User: The target is a DUF2267 domain-containing protein from Actinomycetes.

Target sequence: MDYPTFLAAVRERGHYDRAEAERVTTAVVGTLGDRLAPGTAGNLADQLPAELSETLNDARALPRDWGVREFVHHVAETTGDDERTAEAHTRTVLSVLAQQIGGGELDKTLSQLPSGYADLFGVAELR

Starting minibinder: SIAEEIIEEFRKLSLEEKKEARRAFRRLYFKIKLRKDPPPEAEELIKEMKAILEEMSEIIEEDEQ

Predicted structure:
Amino acid sequence: MDYPTFLAAVRERGHYDRAEAERVTTAVVGTLGDRLAPGTAGNLADQLPAELSETLNDARALPRDWGVREFVHHVAETTGDDERTAEAHTRTVLSVLAQQIGGGELDKTLSQLPSGYADLFGVAELR
Amino acid sequence: SIAEEIIEEFRKLSLEEKKEARRAFRRLYFKIKLRKDPPPEAEELIKEMKAILEEMSEIIEEDEQ
């Protein structure tokens, strides 16, 4: 899936215009880069369009030990939205990302995260 | 310039401190870049901050060698 197609999916799922979809996507993916260990982020980024791959890998940070609420809080801080809106942003973007990547890579990513993240990614089997 | 002063102080940090400082600066950059309704003046600041982040990355890479 290329970047314009990824953004179109985000626009449709979240009912955003193009500018908002891009802003929200960058905020969520950038926050994900801060959460994931660099090796995990790199493996995930290899399956994403170059623009998202750059955002994800650019963090180059030591992994944070964030639960779901902390993750959403940081998305909210980045976008300037309230936390309920930031959670909607997060679910929208991560659900599209989960559809983009292979099931094996999604499983590996989720194995590095607390179980609550599967719900954010929209994994039906964990609901 | 303020950018030159930022980089000058950044170079004095240990490698671990540089990585943490870059993380903090990157988070600030995203808060400015990705807010709703940024003022028109923010475009030049965003470009300057991106250039600083790129230079910070280069300095860290040099230190890791």

Advisor: All structures and outcomes here are computed predictions, with no experiment to confirm them.

User: What does E20Q/L34Y/K36Y do to the binder?

Advisor: Predicted binding is far weaker, and the candidate has no reliable placement on the target. In the starting design, L34 on binder helix 2 rests against target R23, T26, A27 and T78, loop residue K36 forms a salt bridge with target D81, and binder E20 only grazes the surface. The tyrosines may crowd that patch and cost the charge pair. The starting design remains the running best.

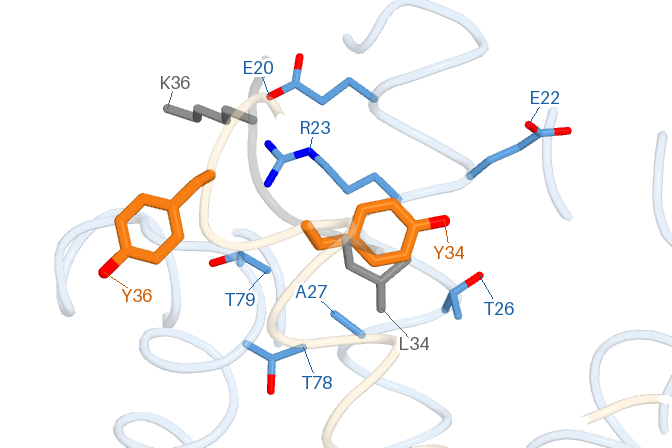
L34Y/K36Y near target R23, T26, A27 and T78, with old side chains gray, new ones orange and target residues blue. In every panel, a dashed line is a polar contact in that particular model; the discussion ignores those that don't recur across predictions.

User: How does R26L/R27K, in helix 2, compare?

Advisor: It is far inferior by the score. Binder R26 forms salt bridges with target D34 and D58 and hydrogen-bonds to the T55 backbone, while binder R27 hydrogen-bonds to target H74. No dependable complex emerges for the candidate. Leucine cannot make any of R26's polar contacts, a plausible cause, though R27K may contribute.

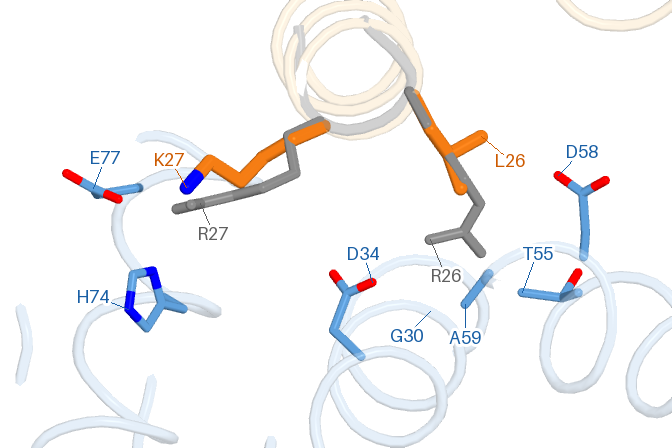
R26L/R27K laid onto the earlier design's pose, beside target D34, T55, D58 and H74.

User: What about R23S/F30M?

Advisor: The modelled interface improves, making this the running best. Binder R23 lay against target A61, L62 and R64 and bonded to the L62 backbone, but put its positive charge near R64. Serine hydrogen-bonds to R64 instead, presumably relieving repulsion. Further along helix 2, F30 leaned on target T26, whereas methionine brushes T26, G30 and T78. Binder K19 and E20 also settle against target L62, and binder R22 bonds to the target's A59 backbone. Neither substitution can be credited alone.

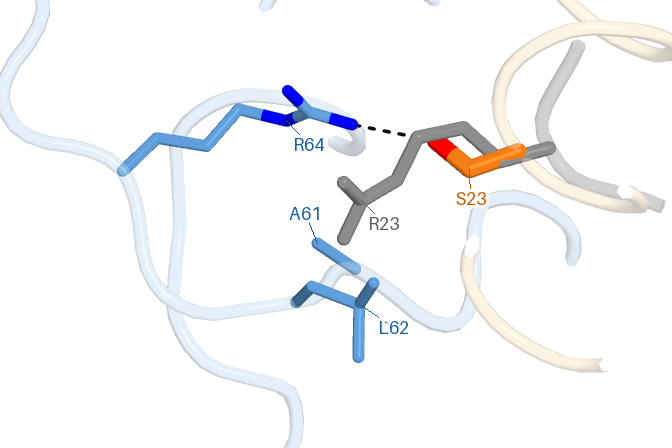
R23S beside target A61, L62 and R64.

User: On that background, what happens with R26K/L34Y/S57N?

Advisor: This set is predicted to diminish binding sharply, and its contacts cannot be read with confidence. Lysine keeps the charge of binder R26 but lacks the broad guanidinium group that may help it span target D34 and D58. Tyrosine again replaces the leucine facing target A27 and T78, offering another explanation. S57, on binder helix 3, had only skimmed target R60.

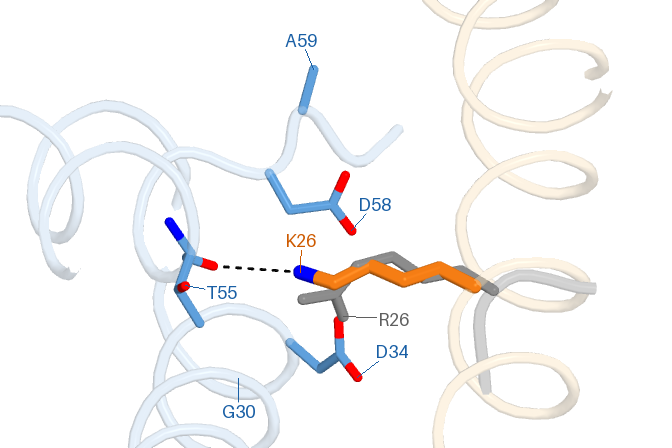
R26K with target D34, T55, D58 and A59.

User: And R27L/L34F?

Advisor: Predicted binding is much weaker, with no trustworthy arrangement of the two chains. In the running best, binder R27 sits near the like-charged target R64, so removing its charge could look attractive, but leucine also gives up side-chain hydrogen bonding. Phenylalanine meanwhile adds bulk against target R23, T26, A27 and T78. This pair does not separate the two effects.

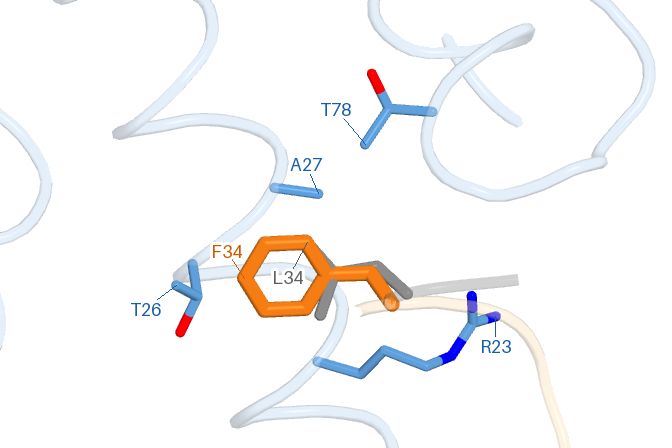
L34F among target R23, T26, A27 and T78.

User: What comes of R26N/K36Y?

Advisor: The modelled interface deteriorates severely, leaving the binder's position uncertain. Asparagine is neutral and probably too short to replace binder R26 between target D34 and D58. Binder K36, which in the running best lies against target R23, changes too and may share the blame.

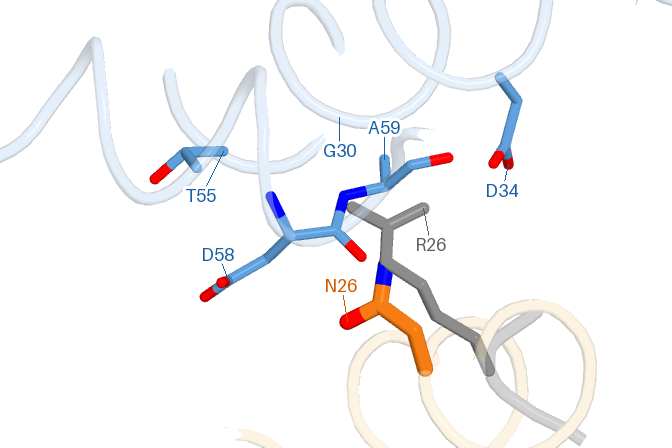
R26N near target D34, T55 and D58.

User: How does R22G/L34A fare?

Advisor: By the score it is far inferior, and no convincing complex forms. Glycine removes the side chain through which binder R22 pairs with target D58 and bonds to the D58 and A59 backbone, and it may also loosen helix 2. Alanine offers much less surface than leucine to the patch around target A27.

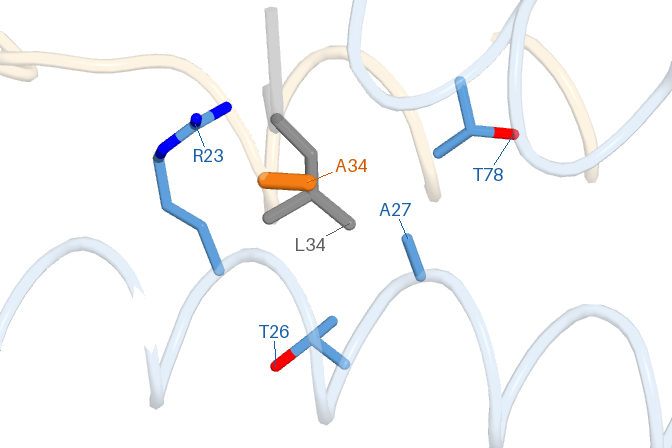
L34A facing target R23, T26, A27 and T78.

User: What is the effect of R26K/L53H?

Advisor: It is predicted to diminish binding greatly, again without a reliable placement. L53, on binder helix 3, has no lasting target contact, although histidine there could disturb the binder's fold. Both candidates with R26K fare badly, which suggests that target D34 and D58 need arginine's shape as well as its charge, but neither tests it alone.

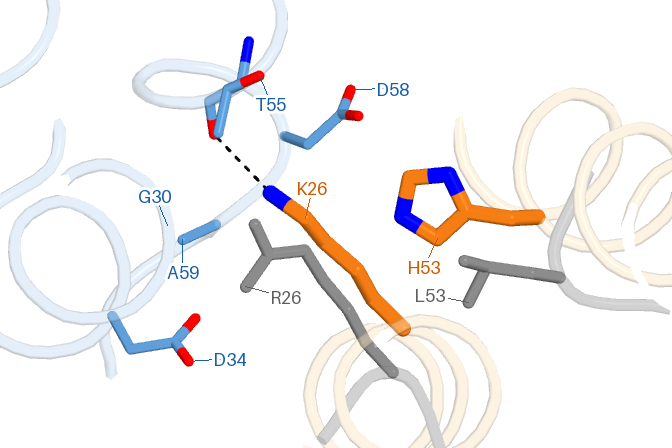
R26K/L53H, with target D34, T55, D58 and A59 drawn.

User: What about L28E/Y29W/S57D?

Advisor: Predicted binding is stronger, and this becomes the running best. Where binder S57 hardly reached target R60, aspartate lies against it and forms a salt bridge, despite the nearby negative charge of target D58. Binder E61 loses its own bridge to R60. On helix 2, position 28 stays out of steady contact, and W29 just brushes target D58. Binder R27 also leaves the vicinity of target R64, gaining a salt bridge with D34 and hydrogen bonds to T31 and the H74 backbone. The benefit may come from either rearrangement.

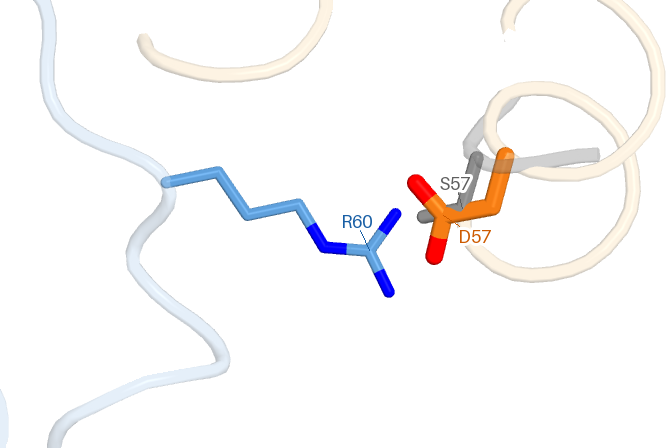
S57D beside target R60.

User: How does R22D/K33H/R35D turn out?

Advisor: The modelled interface deteriorates drastically, and the new contacts are unresolved. Reversing the charge of binder R22 would set an acid against its former partner, target D58, so repulsion is a likely cause. Binder K33 has no steady partner, but loop residue R35 skims the region of target E77, where another acid may be unwelcome.

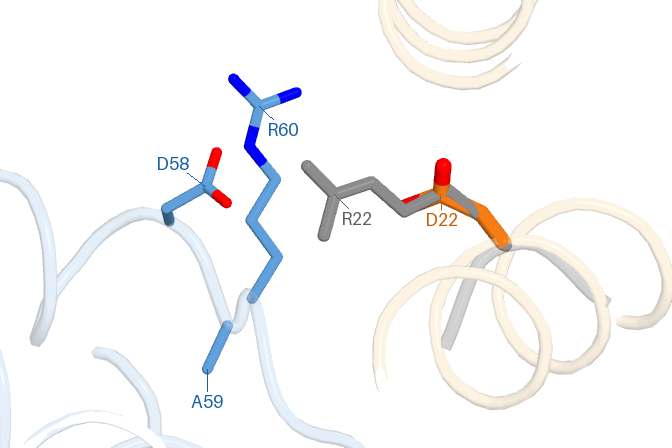
R22D overlaid on the earlier design's pose, near target D58, A59 and R60.

User: And W29Y/M30W?

Advisor: This candidate is far inferior by the score. Binder M30 rests on target G30 and T78, whereas tryptophan meets T26, G30 and T55. Restoring tyrosine at binder position 29 drops the faint touch on target D58. Elsewhere, binder S23 loses its hydrogen bond to target R64, and binder R22 its bond to the target's A59 backbone. A bulky ring at position 30 may nudge the helix off these partners.

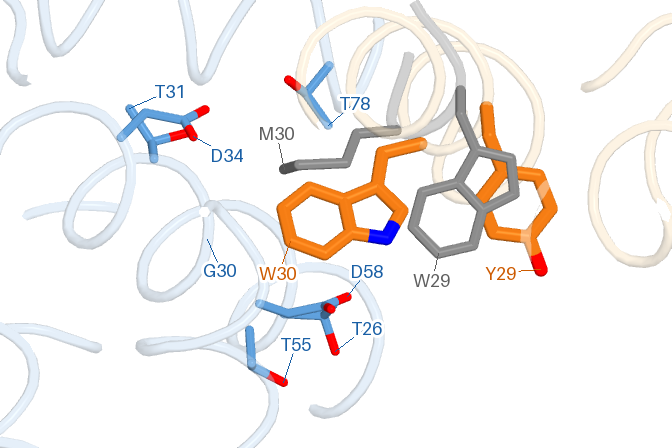
W29Y/M30W with target T26, G30, T55, D58 and T78.

User: What does K33R/D57H do?

Advisor: Predicted binding is weaker. Histidine still lies against target R60 but lacks the aspartate's salt bridge, and binder R33 gains only a glancing contact with target T26. Binder R26 picks up a bond to the target's T55 backbone, yet binder R27 loses its bonds to target T31 and H74 and sits near R64 again. The polar losses seem to outweigh the gains.

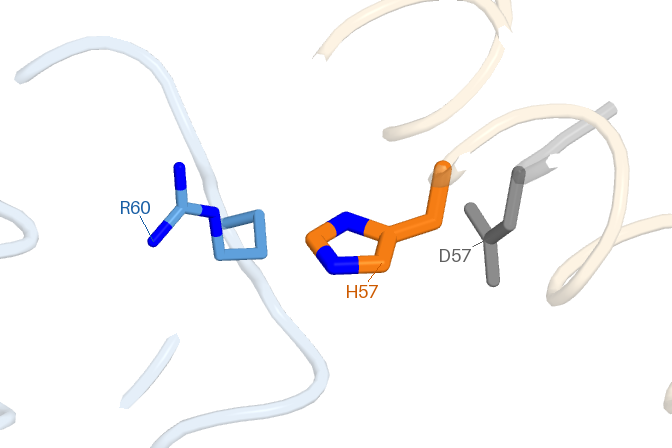
D57H next to target R60.

User: How about E20N/K31Y?

Advisor: The pair is predicted to diminish binding substantially. Binder position 20 touches target L62 with either side chain. On the same helix, K31 forms a salt bridge with target E77, which tyrosine exchanges for a hydrogen bond while resting on E77 and T78. Binder R27 also loses its hydrogen bonds to target T31, H74 and T78, so the ring may both cost a charge pair and displace a neighbor.

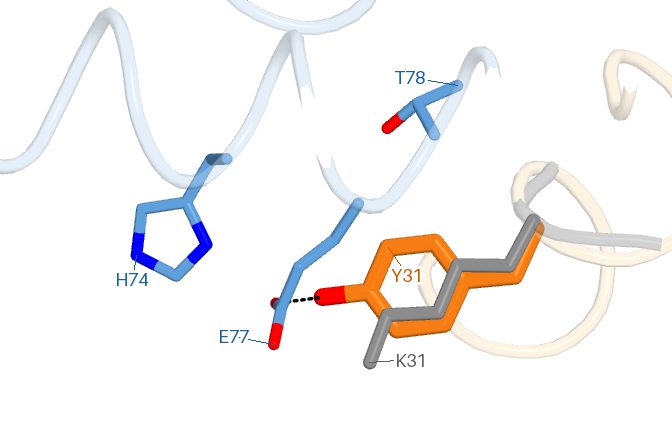
K31Y near target H74, E77 and T78.

User: What happens with L34R/R35V/D57S?

Advisor: Predicted binding is far weaker, and the binder finds no well-defined seat. Arginine at position 34 would bring a positive charge to target R23, where leucine supplied nonpolar contact. Serine gives up the salt bridge to target R60, and valine replaces a loop arginine that only grazed the target. Any of these could contribute.

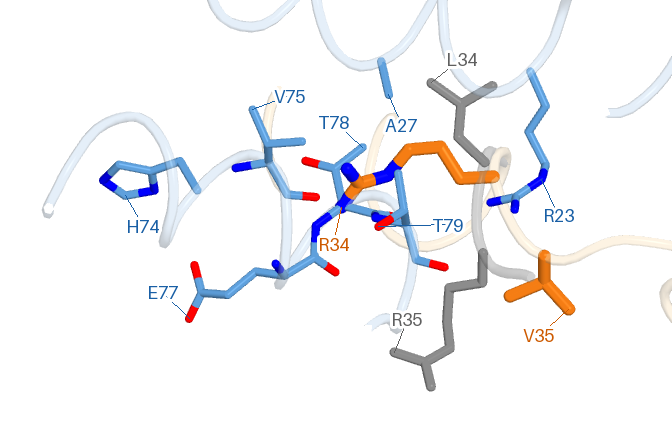
L34R/R35V placed on the earlier design's pose, by target R23, A27, E77 and T78.

User: What is the result of L34F/I46A?

Advisor: It is predicted to boost binding and becomes the running best. Phenylalanine keeps leucine's contacts with target R23, T26, A27 and T78, including the hydrogen bond from its backbone to R23, and binder M30 now also reaches target A27. Position 46, on binder helix 3, has no steady target contact before or after. The ring may fill the patch better, or alanine may let the helices adjust. The earlier loss with R27L/L34F could therefore reflect R27L or the different background.

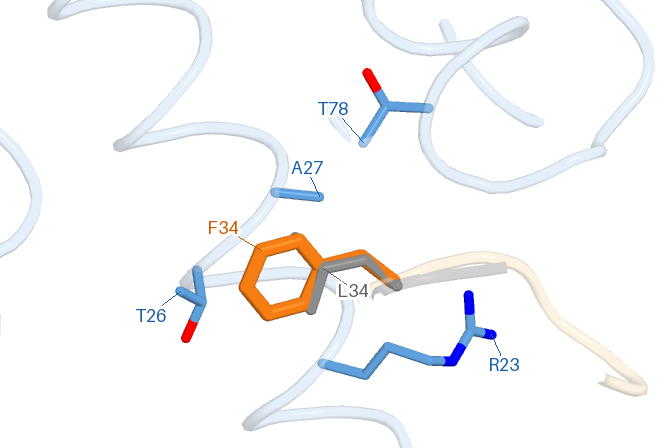
L34F against target R23, T26, A27 and T78.

User: From there, how does R27H/D57L do?

Advisor: The modelled interface deteriorates markedly. Binder R27 links target T31, D34, H74 and T78, while the shorter histidine only hydrogen-bonds to E77, and binder K31 loses its salt bridge to that residue. Leucine at position 57 still touches target R60 but cannot pair with its charge. Binder E61 resumes that role, apparently without making up for the losses.

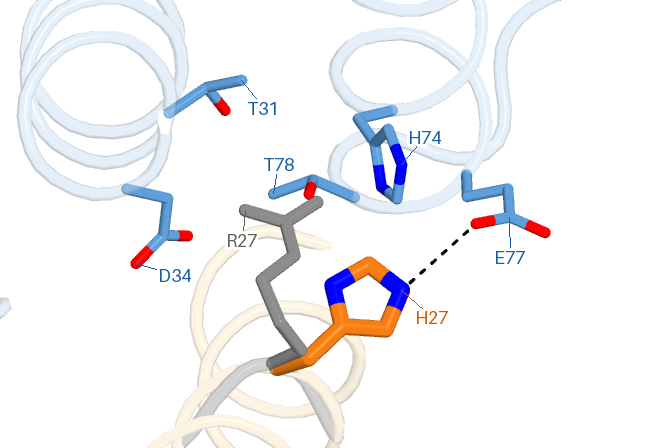
R27H with target T31, D34, H74, E77 and T78.

User: And K31L/F34Y/K36T?

Advisor: It is greatly inferior by the score, with no credible bound arrangement. The substitutions remove the lysines that pair with target E77 and D81 in the running best. Tyrosine also adds a hydroxyl that may be hard to bury near target A27. Every candidate with binder Y34 fares badly, though always alongside other substitutions.

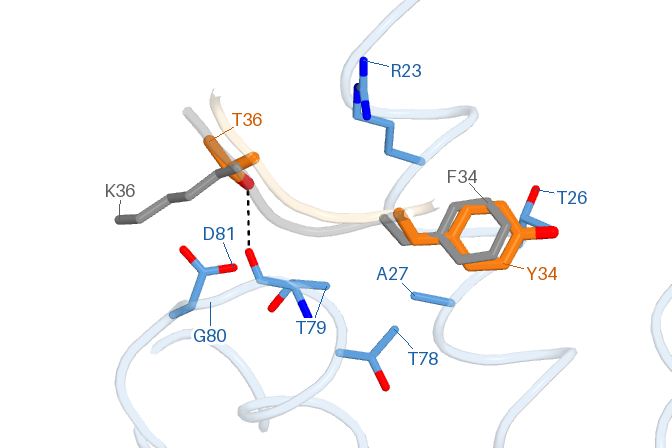
F34Y/K36T near target R23, A27, T78, T79 and D81.

User: What does K33F/F34A/D57S give?

Advisor: Predicted binding is much weaker, and the binder shifts on the target. Of the patch that F34 covered, alanine touches only target R23, while the new F33 lies on target E22, R23 and T26. Serine at position 57 loses target R60. Binder E20 leaves target L62, and binder R22 loses its bonds to the target's D58 and A59 backbone. Moving the ring by one position may pull the helix out of register.

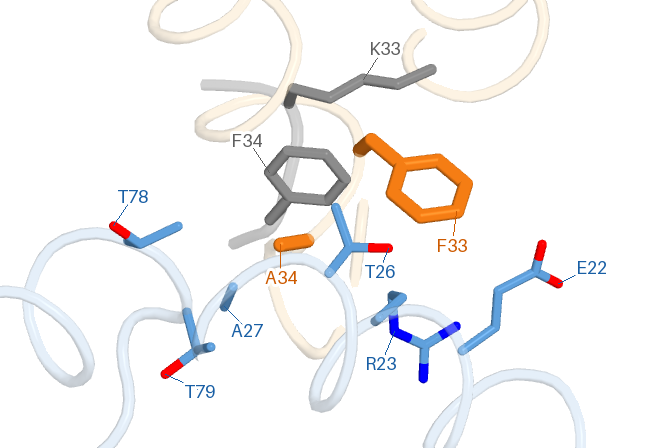
K33F/F34A beside target E22, R23, T26 and A27.

User: Which design is best overall?

Advisor: The one carrying R23S/L28E/Y29W/F30M/L34F/I46A/S57D. Its predicted binding is far stronger than the starting design's, and its interface is modelled with confidence.

Final sequence: SIAEEIIEEFRKLSLEEKKEARSAFRREWMKIKFRKDPPPEAEELAKEMKAILEEMDEIIEEDEQ

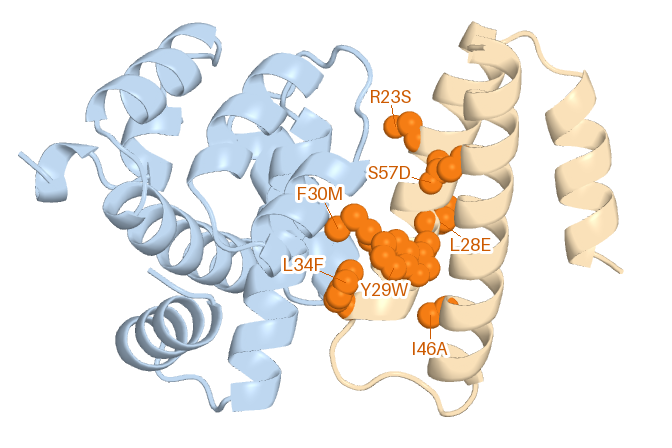
The whole final complex, with the target pale blue, the binder pale orange and side chains that differ from the start as orange spheres.

User: What does this target want from a binder?

Advisor: The predictions favor a helix that presents positive side chains to the target's acids: binder R22 to target D58, R26 to D34 and D58, R27 to D34 and nearby hydrogen-bond partners, and K31 to E77, with loop residue K36 reaching D81. The target's own arginines call for different partners, namely a small polar residue at binder position 23 for R64 and an acid at 57 for R60. For the patch around target A27 and T78, the favored combination is flexible methionine at binder position 30 and leucine or phenylalanine at 34.

Because substitutions always come in groups, these individual preferences are inferences. The predictions argue against replacing binder R22, R26 or R27, even with lysine, and against removing the charges at 31, 36 and 57. They also disfavor tryptophan at 30 and alanine, arginine or tyrosine at 34.